Engineering a nanobody against TonB

The site on the energy transducer TonB from Spirosoma posed a mixed chemical problem. A helix presented hydrophobic side chains beside acidic ones, while the neighbouring strands offered backbone hydrogen bonds, aromatic rings and lysines. A binder had to cover the nonpolar surface without leaving buried polar groups unpartnered.

Target sequence: MANRNPEFPGGIDALLAYVDQHSTYPIEAAQAAITGKVFISFIVSKTGDVTNVSVLQGLGYGCDEEAVRLVREMPRWIPGKQNDEYVNVKYTLPVSFGTGN

Starting nanobody: QVQLVETGGGLVQAGGSLRLSCAASGRTAFIIIMAWFRQAPGTEREFVALIKDDGSTKYADSVKGRFVISRDNDKNMAYLQMNSLKSEDTAIYYCGASVLLPDGDNVSEPDYDYWGQGTQVTVSS

Backbone model:
Amino acid sequence: MANRNPEFPGGIDALLAYVDQHSTYPIEAAQAAITGKVFISFIVSKTGDVTNVSVLQGLGYGCDEEAVRLVREMPRWIPGKQNDEYVNVKYTLPVSFGTGN
Amino acid sequence: QVQLVETGGGLVQAGGSLRLSCAASGRTAFIIIMAWFRQAPGTEREFVALIKDDGSTKYADSVKGRFVISRDNDKNMAYLQMNSLKSEDTAIYYCGASVLLPDGDNVSEPDYDYWGQGTQVTVSS
């Protein structure tokens, strides 16, 4: 049985679209002209649930909280498989605030 | 949503140098790692070098000391400077990008979410 990585519903392009569509630039960050990335760590569990959400590297000004919310509110993923068993997989995802990209 | 285009391949004599470029476009703010892999005929794609968003790098043992990876964040470019080229370096070189970074050493093909179409490097003796 071939191994499979976890998959956000609709694949990687859908994940990036989700982040773009559901991200809000906090007013405190906008007022301070804060730009950059928040790096979020999380686990996609054996059942596809997003768990263990934490900030690895933050920006402050409300950005960290917004990035955490956005990851916690993700739909259930298709879980990963290794050697015909469902597995937990840990990821890091950047969430950008400020100027485009 | 991320496109990668490699340039700079070509024919070069053994002992020579070549510089590859990888231009990223689209949703580039998501890119954590840019990497180079290569594939010779009849082989699997193998890791060459990576550079992370924080500037840290990693190299395959076979190229260490001869190849240098670098990046230009403003232009969304990664470069591979290849010096002291050998016939064994002949391959198609692929640029990869990771936007969803799994734990691990990041040297495996499945760790990368987007790929370019490749550029041929041929080293003649």
């Amino acid at each position: 049985m071939a191994n499979r990585n976890p998959e956000f519903p609709g694949g990687i392009d859908a994940l990036l679209a989700y982040v773009d569509q559901h991200s809000t630039y906090p007013i405190e960050a906008a007022q301070a002209a804060i730009t950059g990335k928040v790096f979020i760590s999380f686990i996609v569990s054996k059942t596809g649930d997003v768990t263990n959400v934490s900030v690895l590297q933050g920006l402050g000004y409300g950005c960290d909280e917004e990035a955490v919310r956005l990851v916690r509110e993700m739909p259930r993923w298709i879980p990963g498989k290794q050697n015909d068993e469902y597995v937990n997989v840990k990821y890091t995802l950047p969430v950008s605030f400020g100027t485009g990209n | 949503q991320v496109q990668l285009v490699e340039t700079g391949g070509g024919l070069v004599q053994a002992g020579g140098s070549l510089r590859l470029s990888c231009a990223a476009s689209g949703r580039t703010a998501f890119i954590i790692i840019m990497a180079w892999f290569r594939q010779a005929p009849g082989t699997e794609r193998e890791f060459v070098a990576l550079i992370k968003d924080d500037g840290s790098t990693k190299y395959a043992d076979s190229v260490k000391g001869r190849f240098v990876i670098s990046r230009d964040n403003d232009k969304n470019m990664a470069y591979l400077q290849m010096n002291s080229l050998k016939s064994e370096d002949t391959a198609i070189y692929y640029c990869g990008a990771s936007v969803l970074l799994p734990d691990g050493d990041n040297v495996s093909e499945p760790d990368y979410d987007y790929w370019g179409q490749g550029t041929q490097v041929t080293v003649s003796s």

Nothing was measured in a laboratory: every structure and outcome was a computed prediction. Numbering runs sequentially along each chain rather than by an antibody scheme. All substitutions were in the nanobody. Each mutant was made from and compared with the working design, the best so far, and its substitutions were kept only if it improved on that design.

1. D53→E + P110→E was predicted to be harmless but brought no gain, so the starting sequence stayed. In CDR2, the longer glutamate kept the salt bridge to target K37 and added packing against it. Position 110 in CDR3 still bonded to target N5 through its backbone, which required no particular side chain.

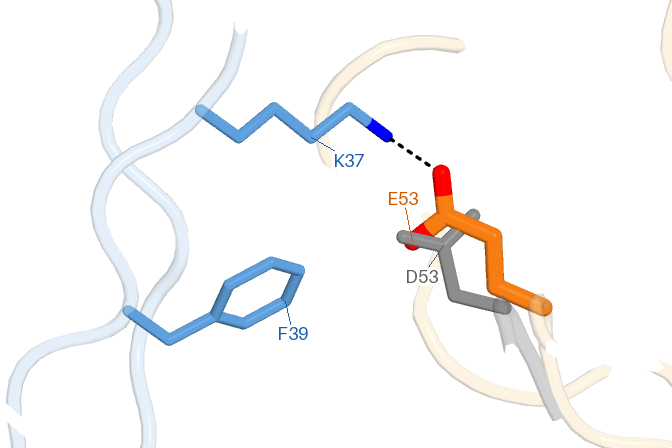
D53→E beside target K37 and F39, with the old side chain gray, the new one orange and target residues blue. Only one of the repeated predictions is pictured each time, with dashes for its possible hydrogen bonds; some don't hold up in repeat predictions, and the text doesn't count them.

2. A29→S + S56→A + D113→N gave a predicted gain and became the working design. In CDR1, S29 kept the backbone hydrogen bond to target K37 but lost contact with target N101. Position 56 had no steady contact, N113 rested on target I12 as the aspartate had, and binder L100 newly reached target L93. No single substitution could be credited.

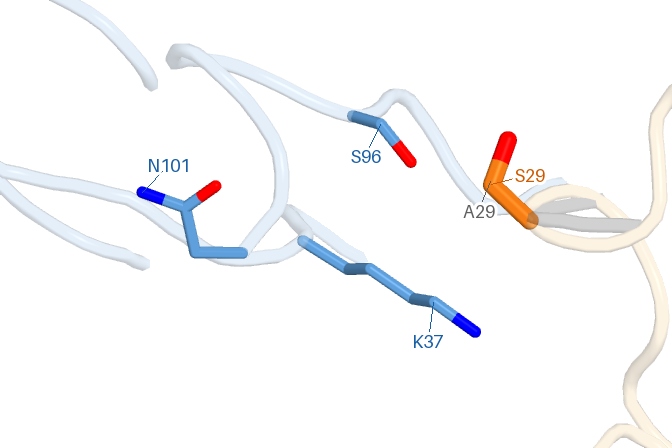
A29→S with target K37, S96 and N101.

3. I32→L + P110→S was a poorer predicted binder. Leucine in CDR1 kept the contacts with target T92 and P94 and added target F39, while S110 retained the backbone bond to target N5. Binder D53 also recovered a lapsed salt bridge to target K37, so the contacts did not explain the loss.

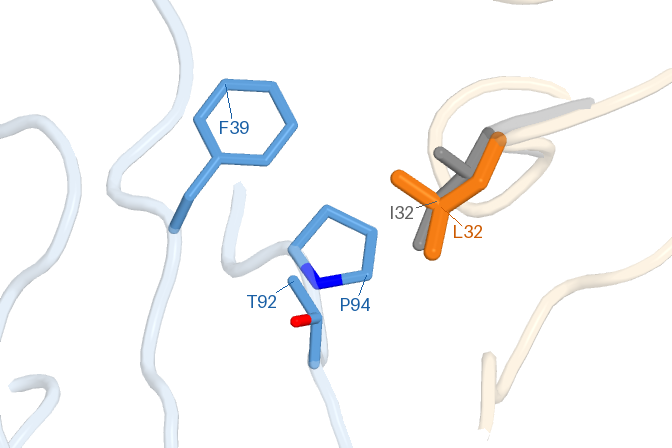
I32→L with target F39, T92 and P94.

4. L101→N + D103→N caused a large predicted loss. Both CDR3 positions still paired backbone to backbone with the target strand, at T92 and K90 respectively, but binder Q1 left target L16 and binder L100 left target F42. Asparagine may have supported the extended loop poorly, or the lost negative charge near target K90 may have mattered.

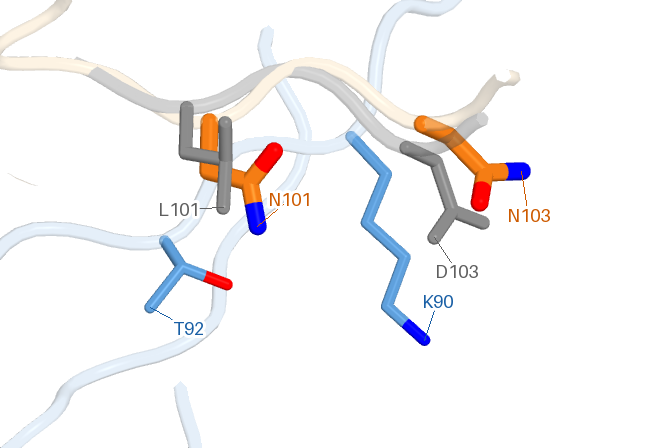
L101→N + D103→N opposite target K90 and T92.

5. V99→D + L100→I + D103→E was predicted to be very harmful, and the complex could not be modelled with confidence. Previously, V99 had covered target I12 and L16, and L100 had nestled among target I12, L15, F42, W77, Y91 and L93. A carboxylate on this hydrophobic surface was a plausible cause, as was reshaping the leucine. The substitution beside target K90 could not be judged separately.

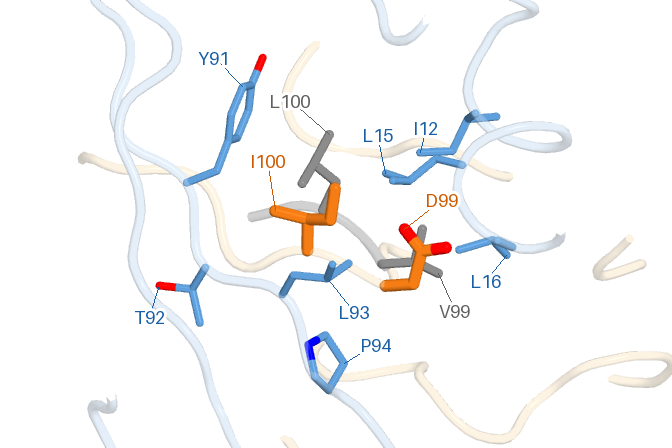
L100→I + V99→D laid onto the earlier design's pose, near target I12, L15, L16, Y91 and L93.

6. F30→E + L101→I + D103→W made a much poorer predicted binder. F30 in CDR1 had lain against target L16 and V19, whereas glutamate only grazed target P94 and S96. Strand pairing survived at 101 and 103, and tryptophan added contacts with target L56, Y91 and T92. These apparently could not offset the hydrophobic packing lost elsewhere.

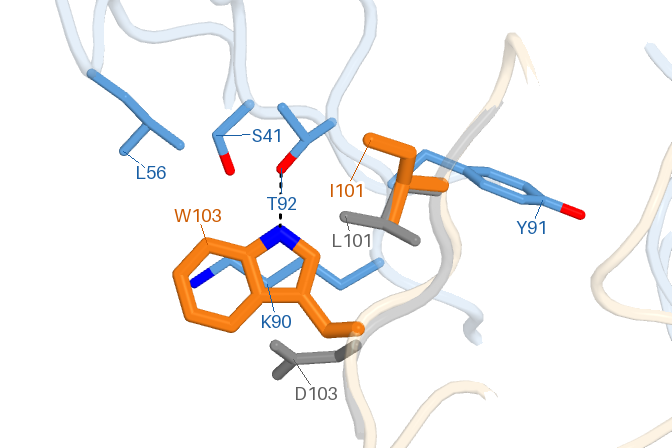
D103→W + L101→I with target L56, K90, Y91 and T92.

7. L100→R + L101→I brought a large predicted loss. Of the leucine's partners, arginine kept only target Y91, to which it also hydrogen-bonded. I101 preserved the backbone bond to target T92 and packed against it. The likelier culprit was therefore the charged side chain at 100, which left the hydrophobic pocket unfilled.

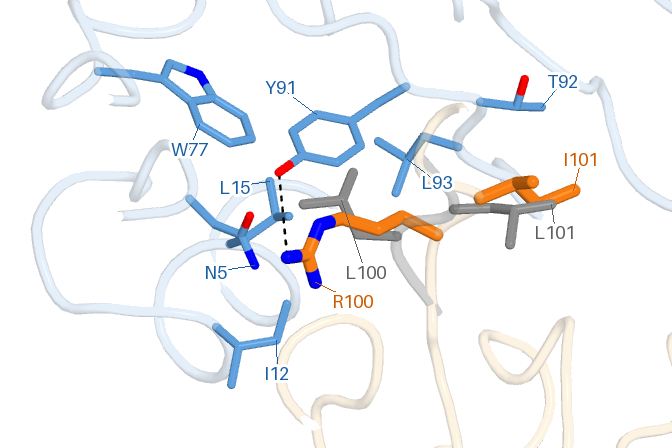
L100→R + L101→I with target I12, L15, W77, Y91, T92 and L93.

8. I32→L + E109→P was predicted to be harmful. Leucine again added target F39 to its contacts with target T92 and P94, while CDR3 position 109 had no steady partner before or after. Its recurrence cast suspicion on L32, although proline could also have altered the loop.

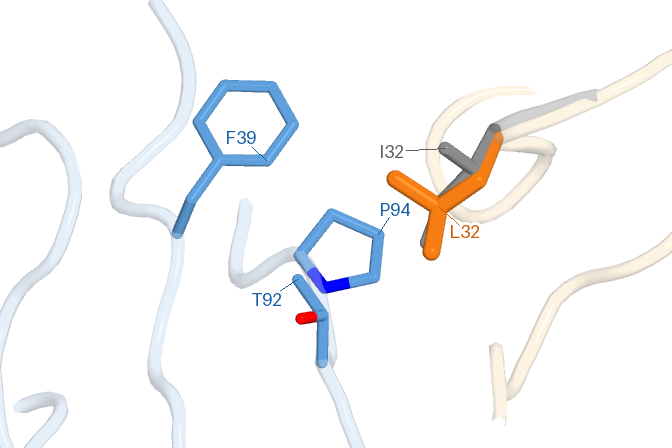
I32→L beside target F39, T92 and P94.

9. S29→A + D53→W + N113→H produced a predicted loss. Alanine restored the contact with target N101, tryptophan settled on target F39 and T92 where aspartate had made little contact, and histidine stayed on target I12. However, binder Q1 lost its backbone bond to target D13, binder L100 left target F42, and binder Y114 left target I12. The local additions may have come at the expense of the wider fit.

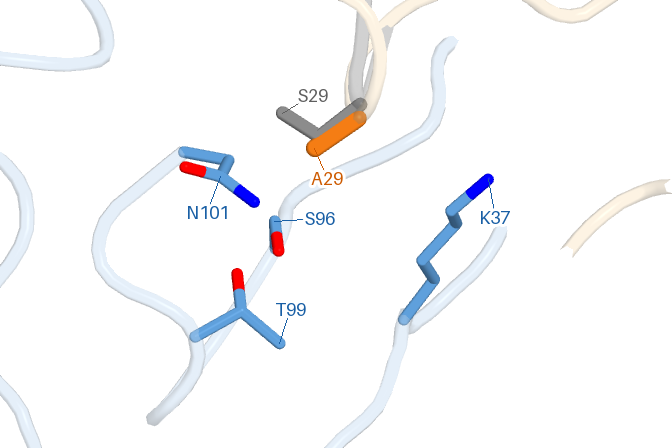
S29→A with target K37, S96, T99 and N101.

10. F30→V + Y114→L was a far poorer predicted binder. Valine lost target L16 and V19 and merely brushed target P94 and S96. Y114 in CDR3 had covered target I12 and L16 and hydrogen-bonded to target D13, but leucine made no lasting contact. Hydrophobicity alone seemed insufficient without the reach of the aromatic rings.

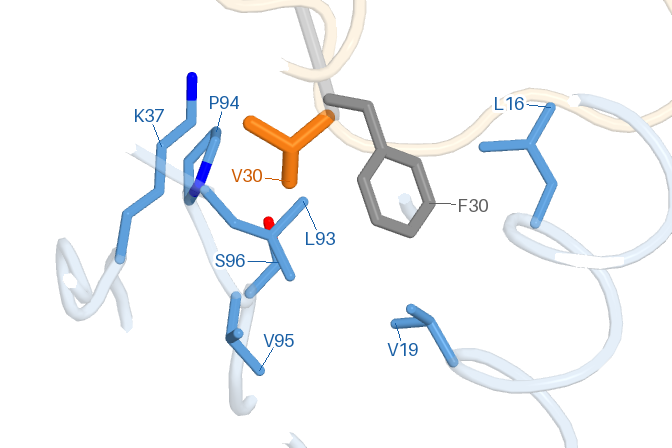
F30→V with target L16, V19, P94 and S96.

11. D53→Y + L101→R + Y114→E led to a large predicted loss, with no reliable model of the complex. Glutamate at 114 would have replaced a ring on the target helix with a negative charge near target D13. This was a reasonable suspect, but effects of tyrosine near target F39 or arginine near target T92 could not be excluded.

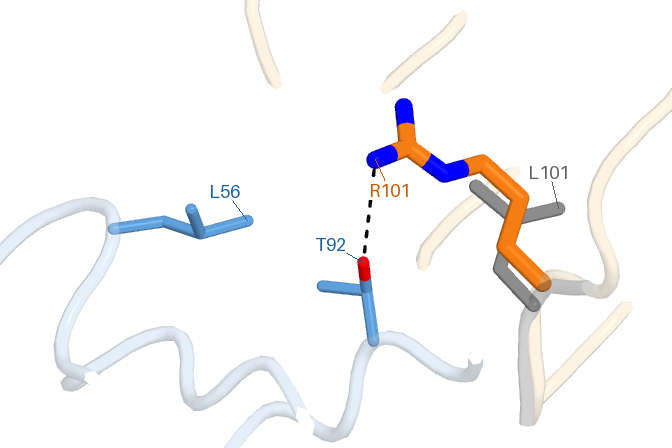
L101→R with target L56 and T92.

12. F30→L + L100→I was predicted to be very harmful, conservative though it looked. L30 kept target L16 but lost target V19. I100 held target L15, Y91 and L93 but no longer reached I12, F42 or W77. Isoleucine branches nearer the backbone than leucine, so shape probably mattered in this pocket, though the cost could not be divided between the substitutions.

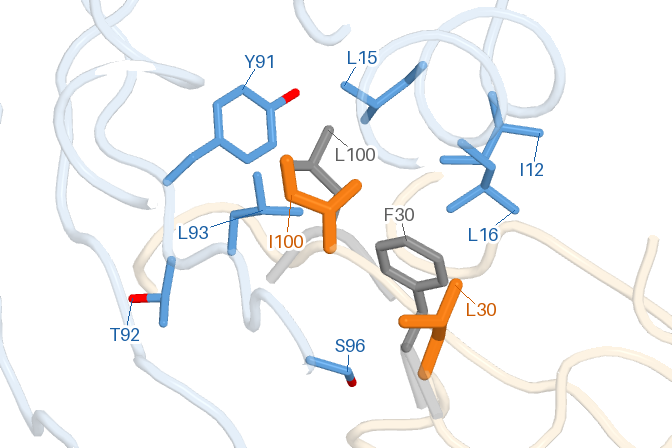
L100→I + F30→L with target I12, L15, L16, Y91 and L93.

13. With F30→V + I32→V + P110→R, the predicted loss was large. V30 retained only target L16, and V32 only target P94. R110 kept the backbone bond to target N5 and also touched target N3. Reduced packing by the smaller CDR1 side chains was the simplest explanation.

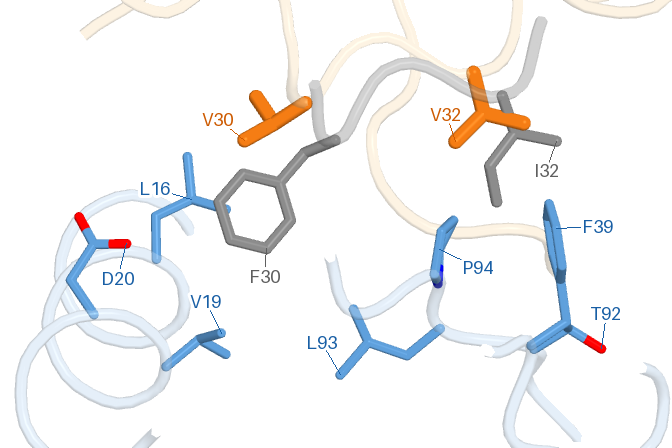
F30→V + I32→V with target L16, V19, T92 and P94.

14. S29→E + D103→E + Y114→F yielded a poorer predicted binder. E29 kept its backbone bond to target K37 and touched target S96, but brought like charge close to target D20. F114 still covered target I12 and L16 but lacked the hydroxyl that had bonded to target D13. Either change could have contributed, whereas E103 preserved the contacts with target K90.

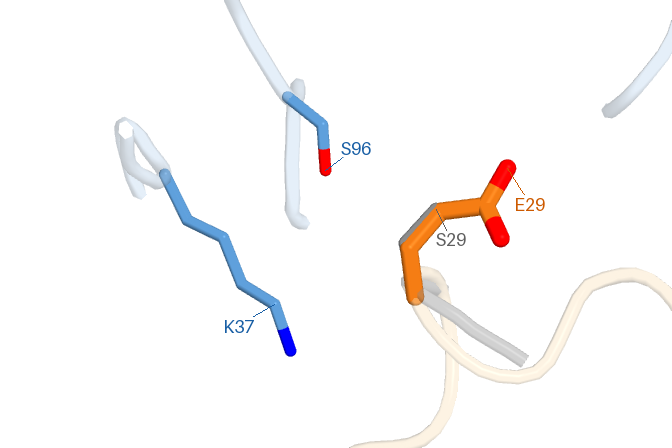
S29→E with target K37 and S96.

15. R27→Y + L100→K was predicted to be severely harmful, and no binding arrangement emerged with confidence. Tyrosine could not replace the salt bridge from R27 in CDR1 to target D20. Lysine, like arginine before it, presumably suited the hydrophobic pocket around position 100 badly.

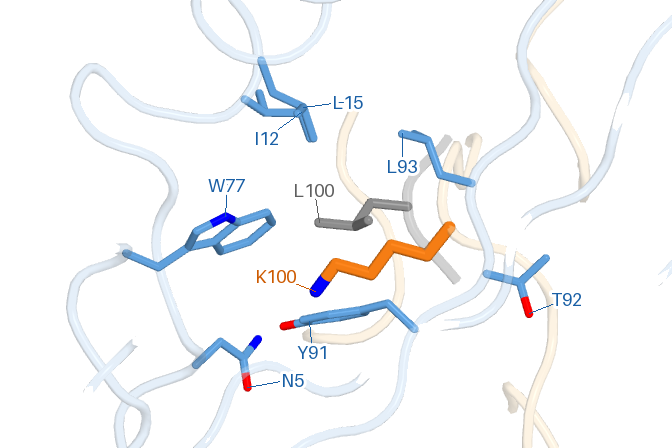
L100→K laid onto the earlier design's pose, among target I12, L15, W77, Y91 and L93.

16. S98→I + D103→E was a better predicted binder and became the working design. Position 98 in CDR3 had no steady target contact in either form, and E103 kept the backbone bond and packing with target K90. Binder R27 gained packing on target L16 and A17, and binder F30 on target D20, while binder Q1 left target L16. Isoleucine may have steadied the loop, or glutamate may have better complemented the lysine, but neither was tested alone.

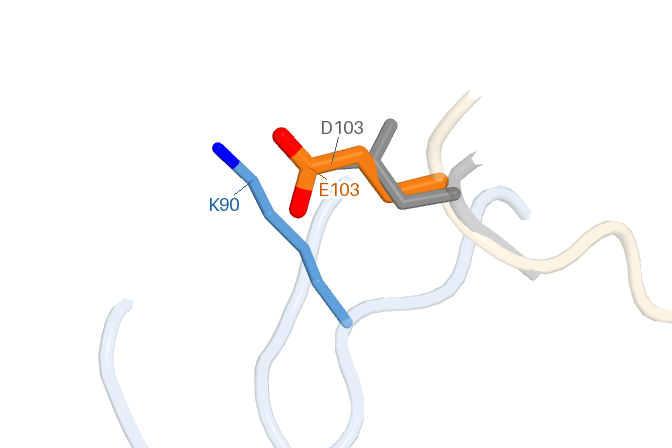
D103→E beside target K90.

17. D53→L + S108→H + P110→S left predicted binding essentially unchanged and was not kept. Leucine lay against target K37 and F39, where aspartate had only skimmed F39. Position 108 still lacked a steady partner, and S110 kept the backbone bond to target N5, although binder D111 lost its own bond to that residue.

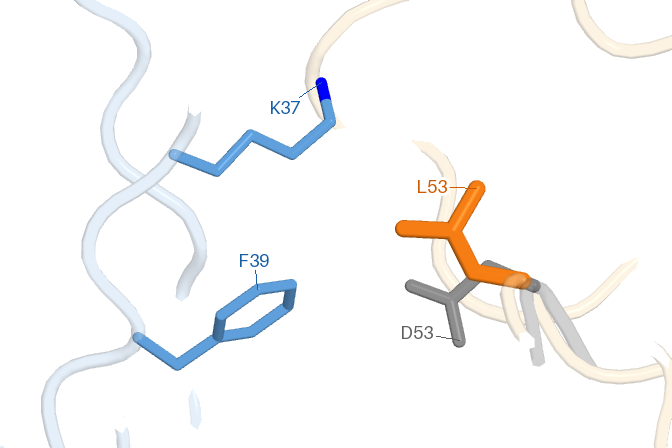
D53→L with target K37 and F39.

The best design was mutant 16, which carried A29→S + S56→A + S98→I + D103→E + D113→N. It was a far better predicted binder than the starting nanobody, and its interface was modelled with confidence.

Final sequence: QVQLVETGGGLVQAGGSLRLSCAASGRTSFIIIMAWFRQAPGTEREFVALIKDDGATKYADSVKGRFVISRDNDKNMAYLQMNSLKSEDTAIYYCGAIVLLPEGDNVSEPDYNYWGQGTQVTVSS

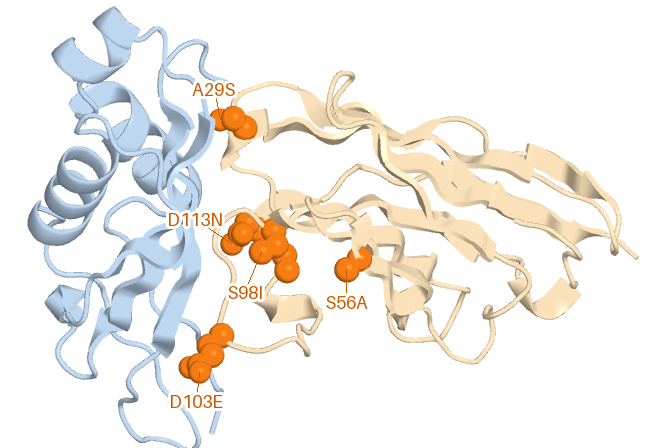
The final complex, with the target pale blue, the binder pale orange and side chains that differ from the start as orange spheres.

The predictions favored closely fitted hydrophobic side chains at the centre of the interface: leucine at binder position 100 for the pocket between helix and strands, phenylalanine at 30 against target L16 and V19, and valine at 99 and tyrosine at 114 over target I12 and L16. Around them, the tyrosine hydroxyl met target D13, binder R27 paired with target D20, and binder I32 rested on target P94. The backbone at binder positions 101 and 103 paired with the target strand, with an acidic side chain at 103 beside target K90. Binder positions 53 and 110 tolerated some variety.

The predictions disfavored charge at binder positions 99 and 100, altered branching at 100, loss of the ring at 30 or 114, leucine at 32, and an acid at 29 near target D20. Because substitutions always came in groups, these preferences remained inferences. Extra contacts at the rim did not by themselves signal a predicted gain, and both improvements left the central hydrophobic residues intact.